Target, a PAS domain-containing protein from Parvibaculaceae: MSVIQETRPDLERPENRELLGHWEKIRGDAPVPLRAQFNPMDVPRHLPNLIVLEPKVPDNASVRIFGTELARRLGFDLTGIDLFSMYDGQRALEVVDMISHVVEQQAIAVAYSEWTTPSGHTFTTENLWMPLASQEGPVNRVLGSVWEVVEARADVDDLGGALALAQLLSRRAYYKF

Starting binder, a 77-residue minibinder: RESREEIIEEIERLARQLEQLESRIEELEERLERLEENPDGKNSPRKIAFIEEQLRMLKRIAKNAAKKMEEALEELE

Predicted structure:
């Protein structure tokens, strides 16, 4: 069982701090906001880096919203496709475990991914995952926000986007505050 | 439960995604072949490993998209 910290996460990317602040505001006194309280059009500057999942953990997590910057970076739009299908082996197990914690424990997850471009350059993303609950209580959406915190310029001769070997790396942590 | 129109829109979106995925897979397979035939320059093993991993990822995504399209087509029946 992963340890759930009772403190607020210390996020490196200002945009993730802002989005977490919005999530806190809409939940008010509840442990988790309702999905109905969250409108992506209220955070338009975050939309390019936003993912919204419909989780059916551990089996799949269908993408409901996939930001245009994420689509550009990946080279295609994942909307309607299972996020877990991007991964295999140990990485798939780690992603499934992370999203399962967010859903089942109503916890915020923060993880950092290291990406490698075809030319061998690397960049790191800060991945923030936040639960949204149904009216009945169970989490039915996961709000994801993915921003670069260590940037490398992708090579122009890459693969139509800096499709990288994404890994769920160190610093994966869970919070309920 | 989705309307027929919504199912058709999903099928059309999945078809575009599959076409893009197939095109990208073909491009990567050609690049891999060229690198394997003429390995020169620094980091060729790194580029080969990168392309192989990308191909694995894209093929998984394509398989999932094809499955979703099959399910959507069955709903129209």
């Amino acid at each position: 069982m992963s340890v759930i910290q009772e403190t607020r996460p210390d996020l490196e990317r200002p945009e993730n701090r802002e989005l977490l602040g919005h999530w806190e505001k809409i939940r008010g006194d509840a442990p988790v906001p309702l999905r109905a309280q969250f409108n992506p059009m209220d955070v338009p500057r975050h939309l390019p880096n936003l993912i919204v999942l419909e989780p059916k953990v551990p089996d799949n997590a269908s993408v409901r919203i996939f930001g245009t910057e994420l689509a550009r970076r990946l080279g295609f739009d994942l909307t309607g496709i299972d996020l877990f299908s991007m991964y295999d082996g140990q990485r798939a197990l780690e992603v499934v475990d992370m999203i399962s914690h967010v859903v089942e424990q109503q916890a915020i997850a923060v993880a950092y991914s290291e990406w490698t471009t075809p030319s061998g350059h690397t960049f790191t993303t800060e991945n923030l995952w936040m639960p949204l609950a149904s009216q009945e209580g169970p989490v039915n959406r996961v709000l994801g926000s993915v921003w670069e915190v260590v940037e490398a310029r992708a090579d122009v001769d890459d693969l139509g986007g800096a499709l990288a070997l994404a890994q769920l790396l160190s610093r994966r942590a869970y919070y309920k505050f | 439960r989705e309307s027929r129109e919504e199912i058709i829109e999903e099928i059309e979106r999945l078809a575009r995604q599959l076409e893009q995925l197939e095109s990208r897979i073909e491009e990567l397979e050609e690049r891999l072949e060229r690198l394997e035939e003429n390995p020169d320059g620094k980091n060729s093993p790194r580029k080969i490993a990168f392309i192989e991993e990308q191909l694995r990822m894209l093929k998984r995504i394509a398989k999932n998209a094809a499955k979703k399209m099959e399910e959507a087509l069955e709903e129209l029946e």

The binder's two helices lay against a site made largely of target loops. One side offered the hydrophobic F76, L78, I81 and M86, with exposed backbone around them and the charged D88 and R91 nearby. The other comprised the loop from D157 to A164 and the strand residues T117 and L165. Nothing was measured in the laboratory, so all structures and effects on binding described here are computed predictions.

The first trial, R60F in the binder's second helix, was predicted to be very harmful. The arginine had hydrogen-bonded to the backbone of target S85, M86 and Y87 and formed a salt bridge with target D88. Phenylalanine can do neither, which probably explains why the variant could not be placed reliably on the target. The starting binder remained the working design.

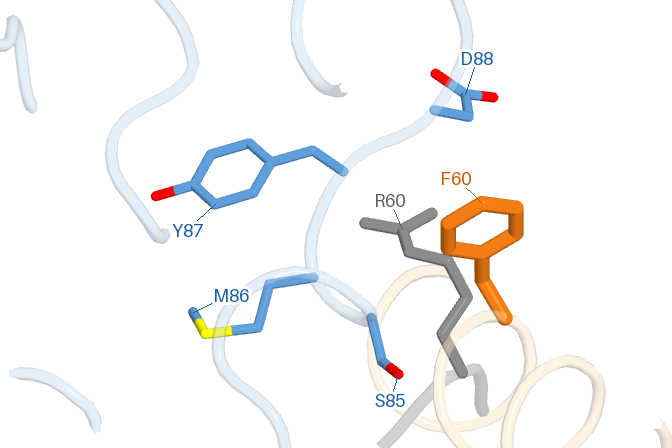
R60F beside target S85, M86, Y87 and D88, with the old side chain in gray, the new one in orange and target residues in blue. Here and below, any dashes link polar atoms that lie close in one sampled model; the discussion ignores those that don't recur across predictions.

E53M, on the same helix, was predicted to be harmless. Methionine gave up the salt bridge to target R91 but still rested against target L165. This charge pair therefore seemed dispensable, although removing it brought no benefit and E53 stayed.

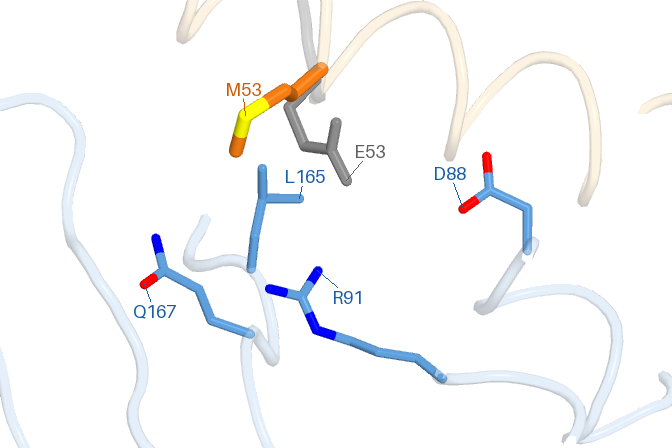
E53M with target D88, R91, L165 and Q167.

For K68Q, farther along that helix, the prediction was also harmless. Lysine had only grazed target S62, and glutamine only grazed target D82. With little contact at stake either way, the substitution was set aside.

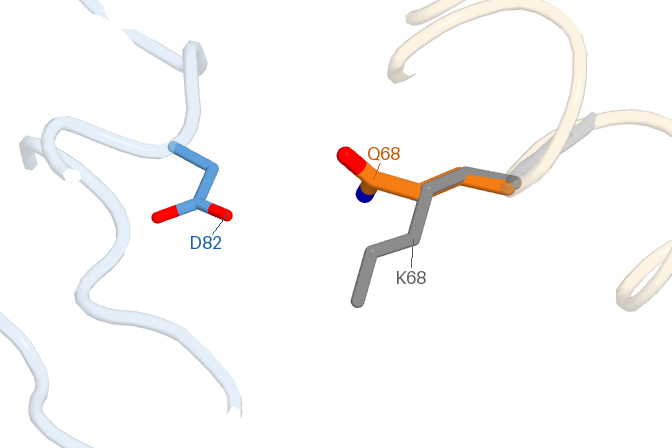
K68Q near target D82, with the old binder laid onto the new pose.

N64S was predicted to be very helpful and entered the working design. Asparagine had leaned on target S85, whereas the shorter serine lightly brushed target I81, D82 and S85. Binder Q17 also gained contact with target F76, and binder A65 with target I81, but both had appeared with E53M to no advantage. The smaller side chain may have let the second helix sit more comfortably, though the contacts did not fully explain so large a gain.

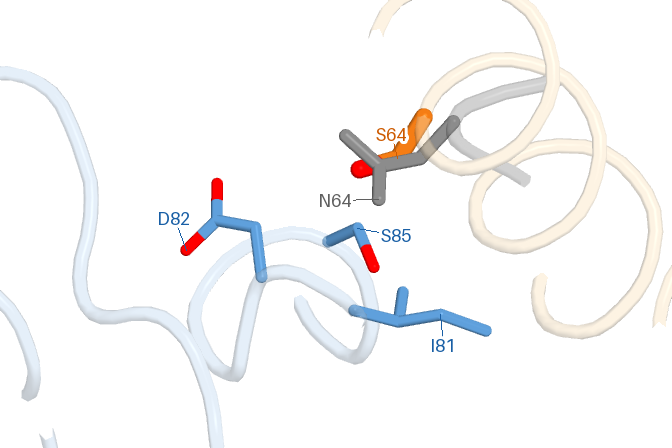
N64S with target I81, D82 and S85.

The next trial, Q20L/E27K/R60L, was predicted to be strongly harmful and was discarded. In the first helix, position 20 lost its faint touch on target F76, and position 27 had no lasting contact before or after. L60 lay against target D88 without arginine's hydrogen bonds or salt bridge, and binder Q17 lost its bonds to the backbone of target D77 and T79. Given R60F, losing the arginine was the likeliest cause, but this trial did not isolate it.

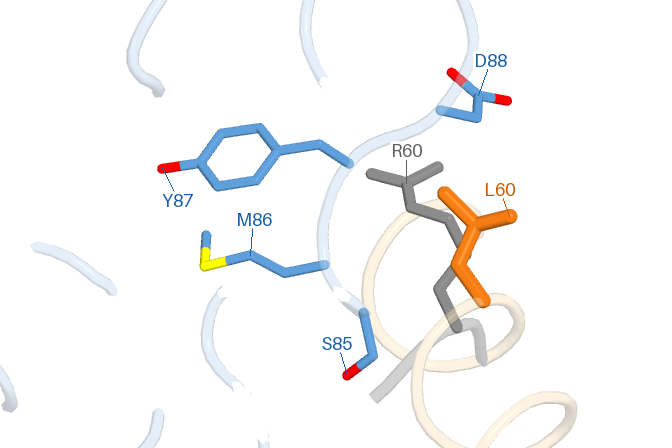
R60L with target S85, M86, Y87 and D88.

L28N, in the first helix, was predicted to be helpful and was carried forward. Leucine had skimmed target L159, and asparagine skimmed target G161 and A162 instead. Nearby, binder R24 reached target L163 and binder R31 bonded to the backbone of target G160, while two hydrophobic contacts from the second helix lapsed. A small polar residue may have suited this glycine-rich loop by letting its neighbors settle against it.

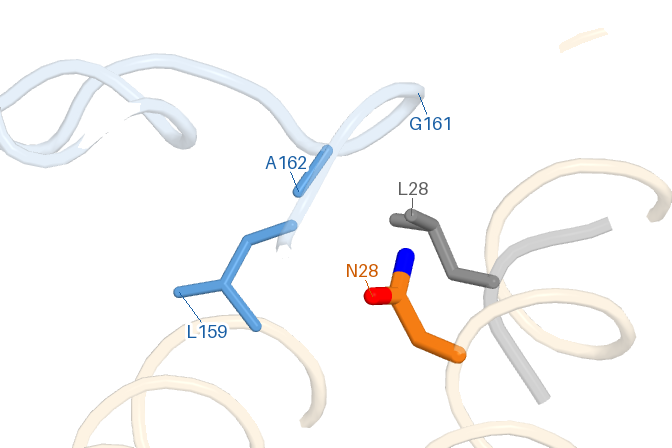
L28N with target L159, G161 and A162.

With L21F, the effect was predicted to be harmful. Leucine had sat against target F76 from the first helix, and the larger ring reached target I81 as well. However, binder Q17 lost its contact with target F76, and the new contacts of binder R24 and R31 disappeared. In this setting, the extra bulk seemed to come at the neighbors' expense, and L21 was retained.

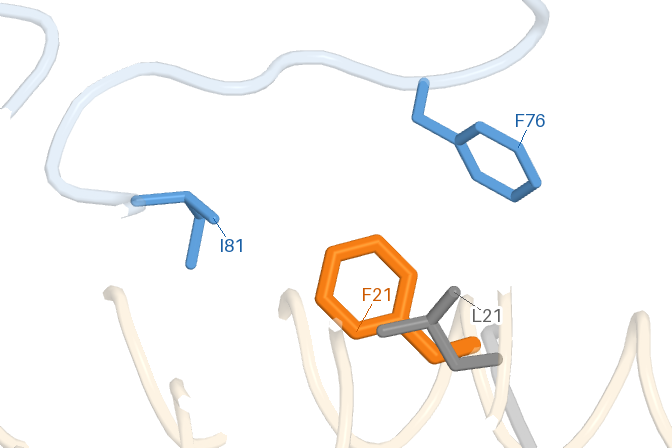
L21F with target F76 and I81.

Q17V, one turn earlier, was predicted to be severely harmful. Glutamine had done two jobs, lying against target F76 and I81 while hydrogen-bonding to the backbone of target D77 and T79. Valine, short and nonpolar, kept only the contact with target I81, and binder S64 also lost a bond to the backbone of target D82. The loop apparently needed both the reach and the polar tip of glutamine, which stayed.

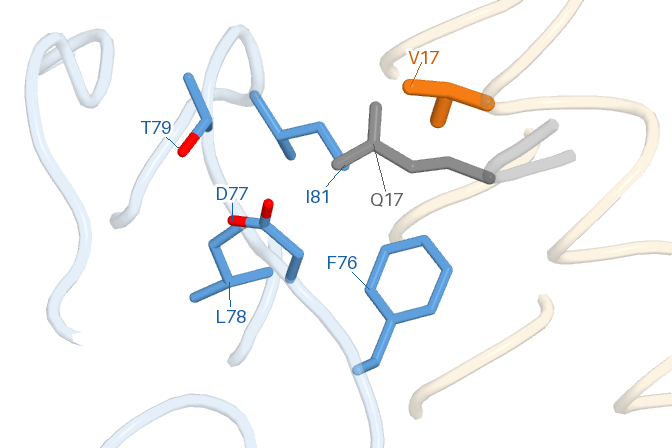
Q17V with target F76, D77, L78, T79 and I81.

Together, L14Y/R24M/L73I were predicted to be helpful, and all three joined the working design. L14 had only brushed target G80 and I81, whereas tyrosine lay against target G80 and hydrogen-bonded to its backbone. R24 had bonded to the backbone of target G75 and touched target L163. Methionine traded that bond for nonpolar contact spanning target F76, A162 and L163. Position 73 stayed clear of the target. Either first-helix substitution could plausibly have helped, but their shares could not be separated.

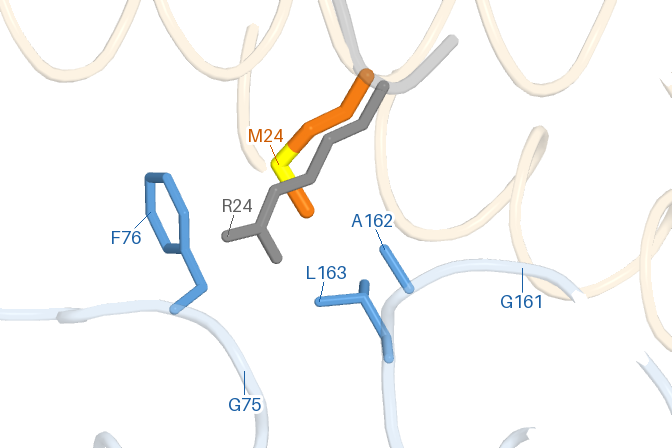
R24M with target G75, F76, G161, A162 and L163.

L21F/Q54A/I61V was predicted to be harmless overall and was not adopted. F21 again touched target F76 and I81, and binder Q17 lost its packing against both. Alanine gave up the bonds from Q54 to the backbone of target A162 and L163, while position 61 shifted from target F76, L78 and I81 to target F76, S85 and M86. The smaller residues may have made room for the ring, but the working design had also changed since L21F was tried alone.

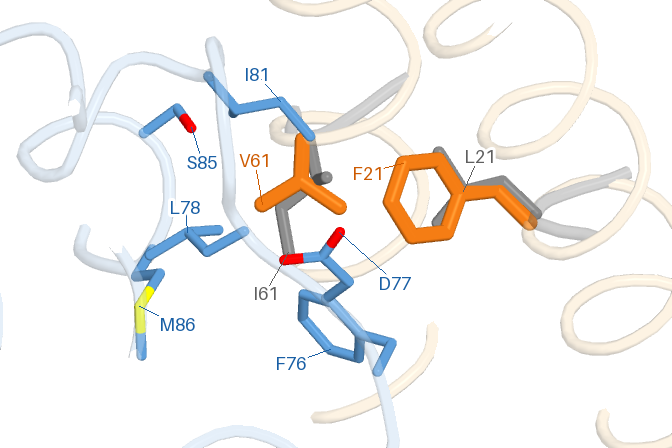
I61V and L21F with target F76, L78, I81, S85 and M86.

The prediction for E53Q was likewise harmless. Like methionine, glutamine kept the contact with target L165 and lost the salt bridge to target R91, while binder R56 formed one with target D88. Position 53 again appeared not to need its charge, and the working design was unchanged.

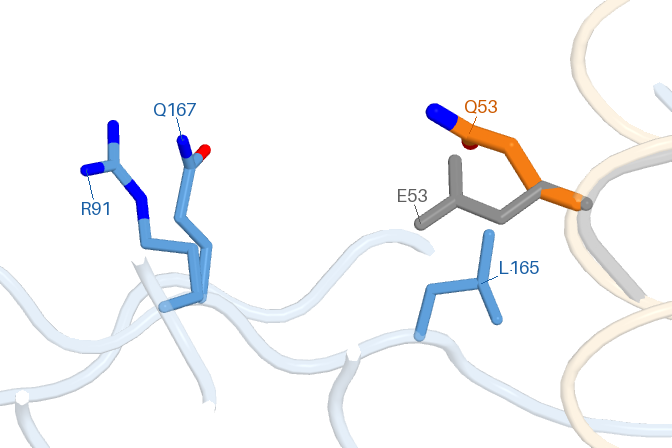
E53Q with target R91, L165 and Q167.

Tried alone, Q54A was predicted to be harmless. Glutamine had fitted against target G161, L163 and L165 and made its two backbone bonds, while alanine scarcely reached target L163 and L165. The contacts did not explain why so much could be lost at so little cost. Q54 was left in place.

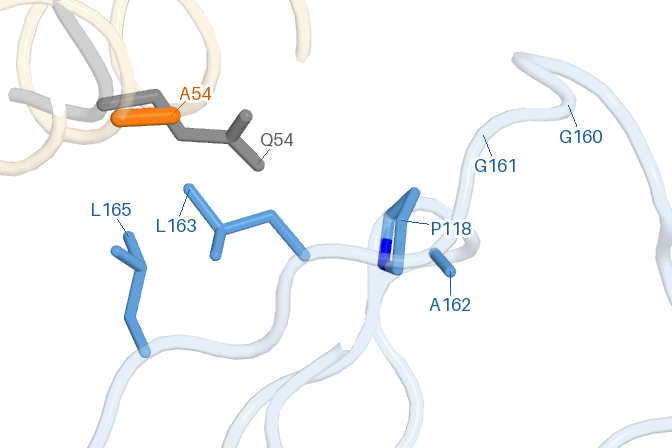
Q54A with target G161, A162, L163 and L165.

E36Q/R46E/I61L was predicted to be harmless too, and was left out. Position 36 made no lasting contact in either form. Position 46 touched target L159 with either charge, consistent with a contact that relied on the side chain's carbon atoms. L61 kept target L78 and exchanged target F76 and I81 for S85 and M86, remaining on the same hydrophobic patch.

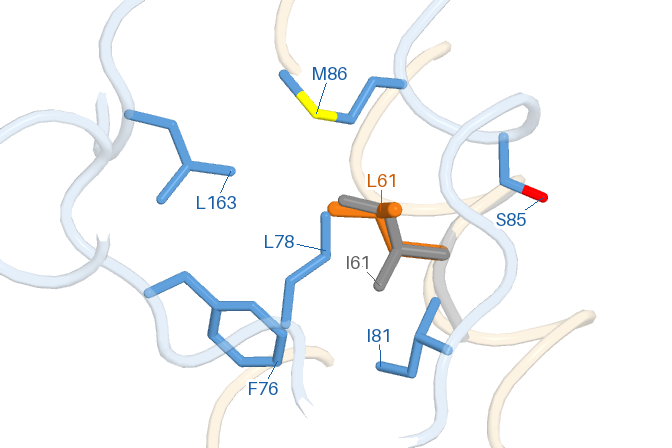
I61L with target F76, L78, I81, S85 and M86.

On its own, I61V was predicted to be harmless. Valine held on to target I81, lost target F76 and L78, and picked up target M86. The patch seemed to accept aliphatic side chains of several shapes, and I61 remained.

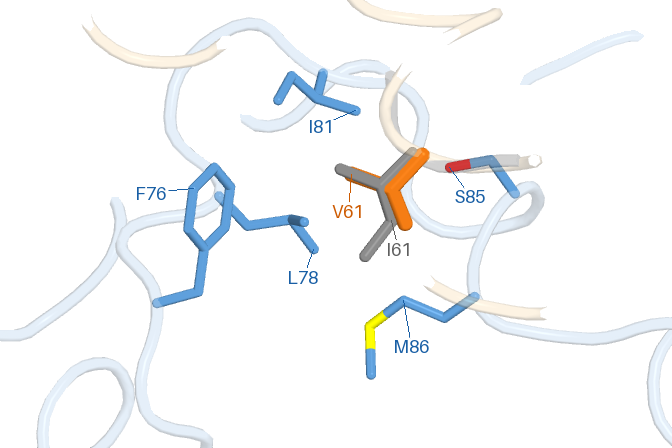
I61V with target F76, L78, I81, S85 and M86.

M69K, in the second helix, was predicted to be harmless and was not kept. Neither side chain made persistent contact with the target, so the added charge probably had little to act on.

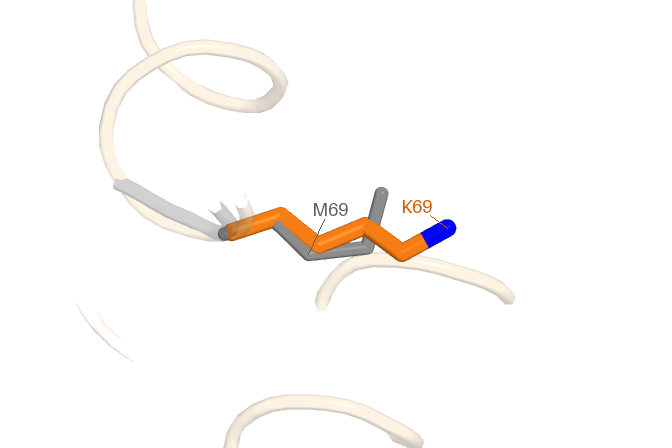
M69K, with no target residue close enough to be drawn.

Q17E was predicted to be very harmful, and Q17 was retained. The variant gave no dependable binding pose. Glutamate is nearly the same shape as glutamine, but it cannot donate hydrogen bonds and would put a negative charge beside the backbone of target D77 and T79. Since valine was also predicted to be very harmful, the amide's ability to donate a bond was probably what mattered.

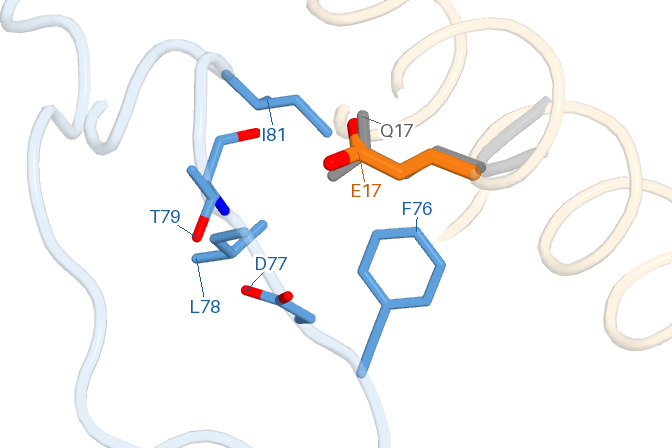
Q17E with target F76, D77, L78, T79 and I81, the variant laid onto the earlier design's pose.

The best design carried L14Y/R24M/L28N/N64S/L73I. It had a confidently modelled interface and was predicted to be a large improvement on the starting binder.

Final binder: RESREEIIEEIERYARQLEQLESMIEENEERLERLEENPDGKNSPRKIAFIEEQLRMLKRIAKSAAKKMEEAIEELE

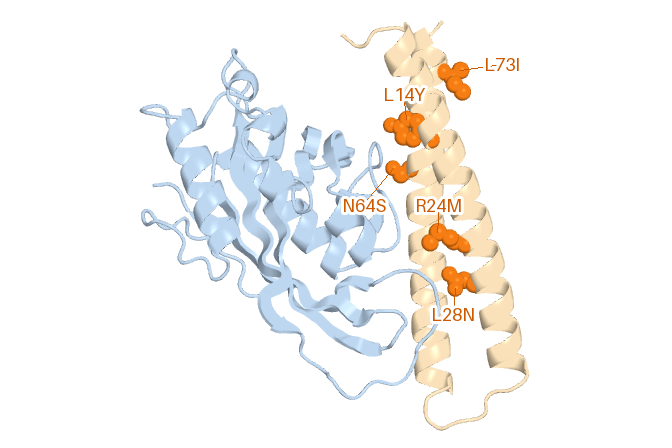
The final complex, with the target in pale blue, the binder in pale orange and the side chains that differ from the start as orange spheres.

The predictions favored two polar anchors on the binder: glutamine at 17, bonding to the backbone of target D77 and T79, and arginine at 60, engaging target S85 through D88. They also favored a small serine at 64 beside target D82, asparagine at 28 beside the glycine-rich loop and, within a joint substitution, tyrosine at 14 and methionine at 24. Hydrophobic residues covered the surface around the anchors, with leucine preferred at 21 and isoleucine or valine serving equally at 61. Binder F50 and M57 made hydrophobic contacts too but were never varied, while positions 53, 54, 68 and 69 tolerated change. The predictions argued against nonpolar replacements for either anchor, a negative charge at 17, and extra bulk at 21 as a lone substitution.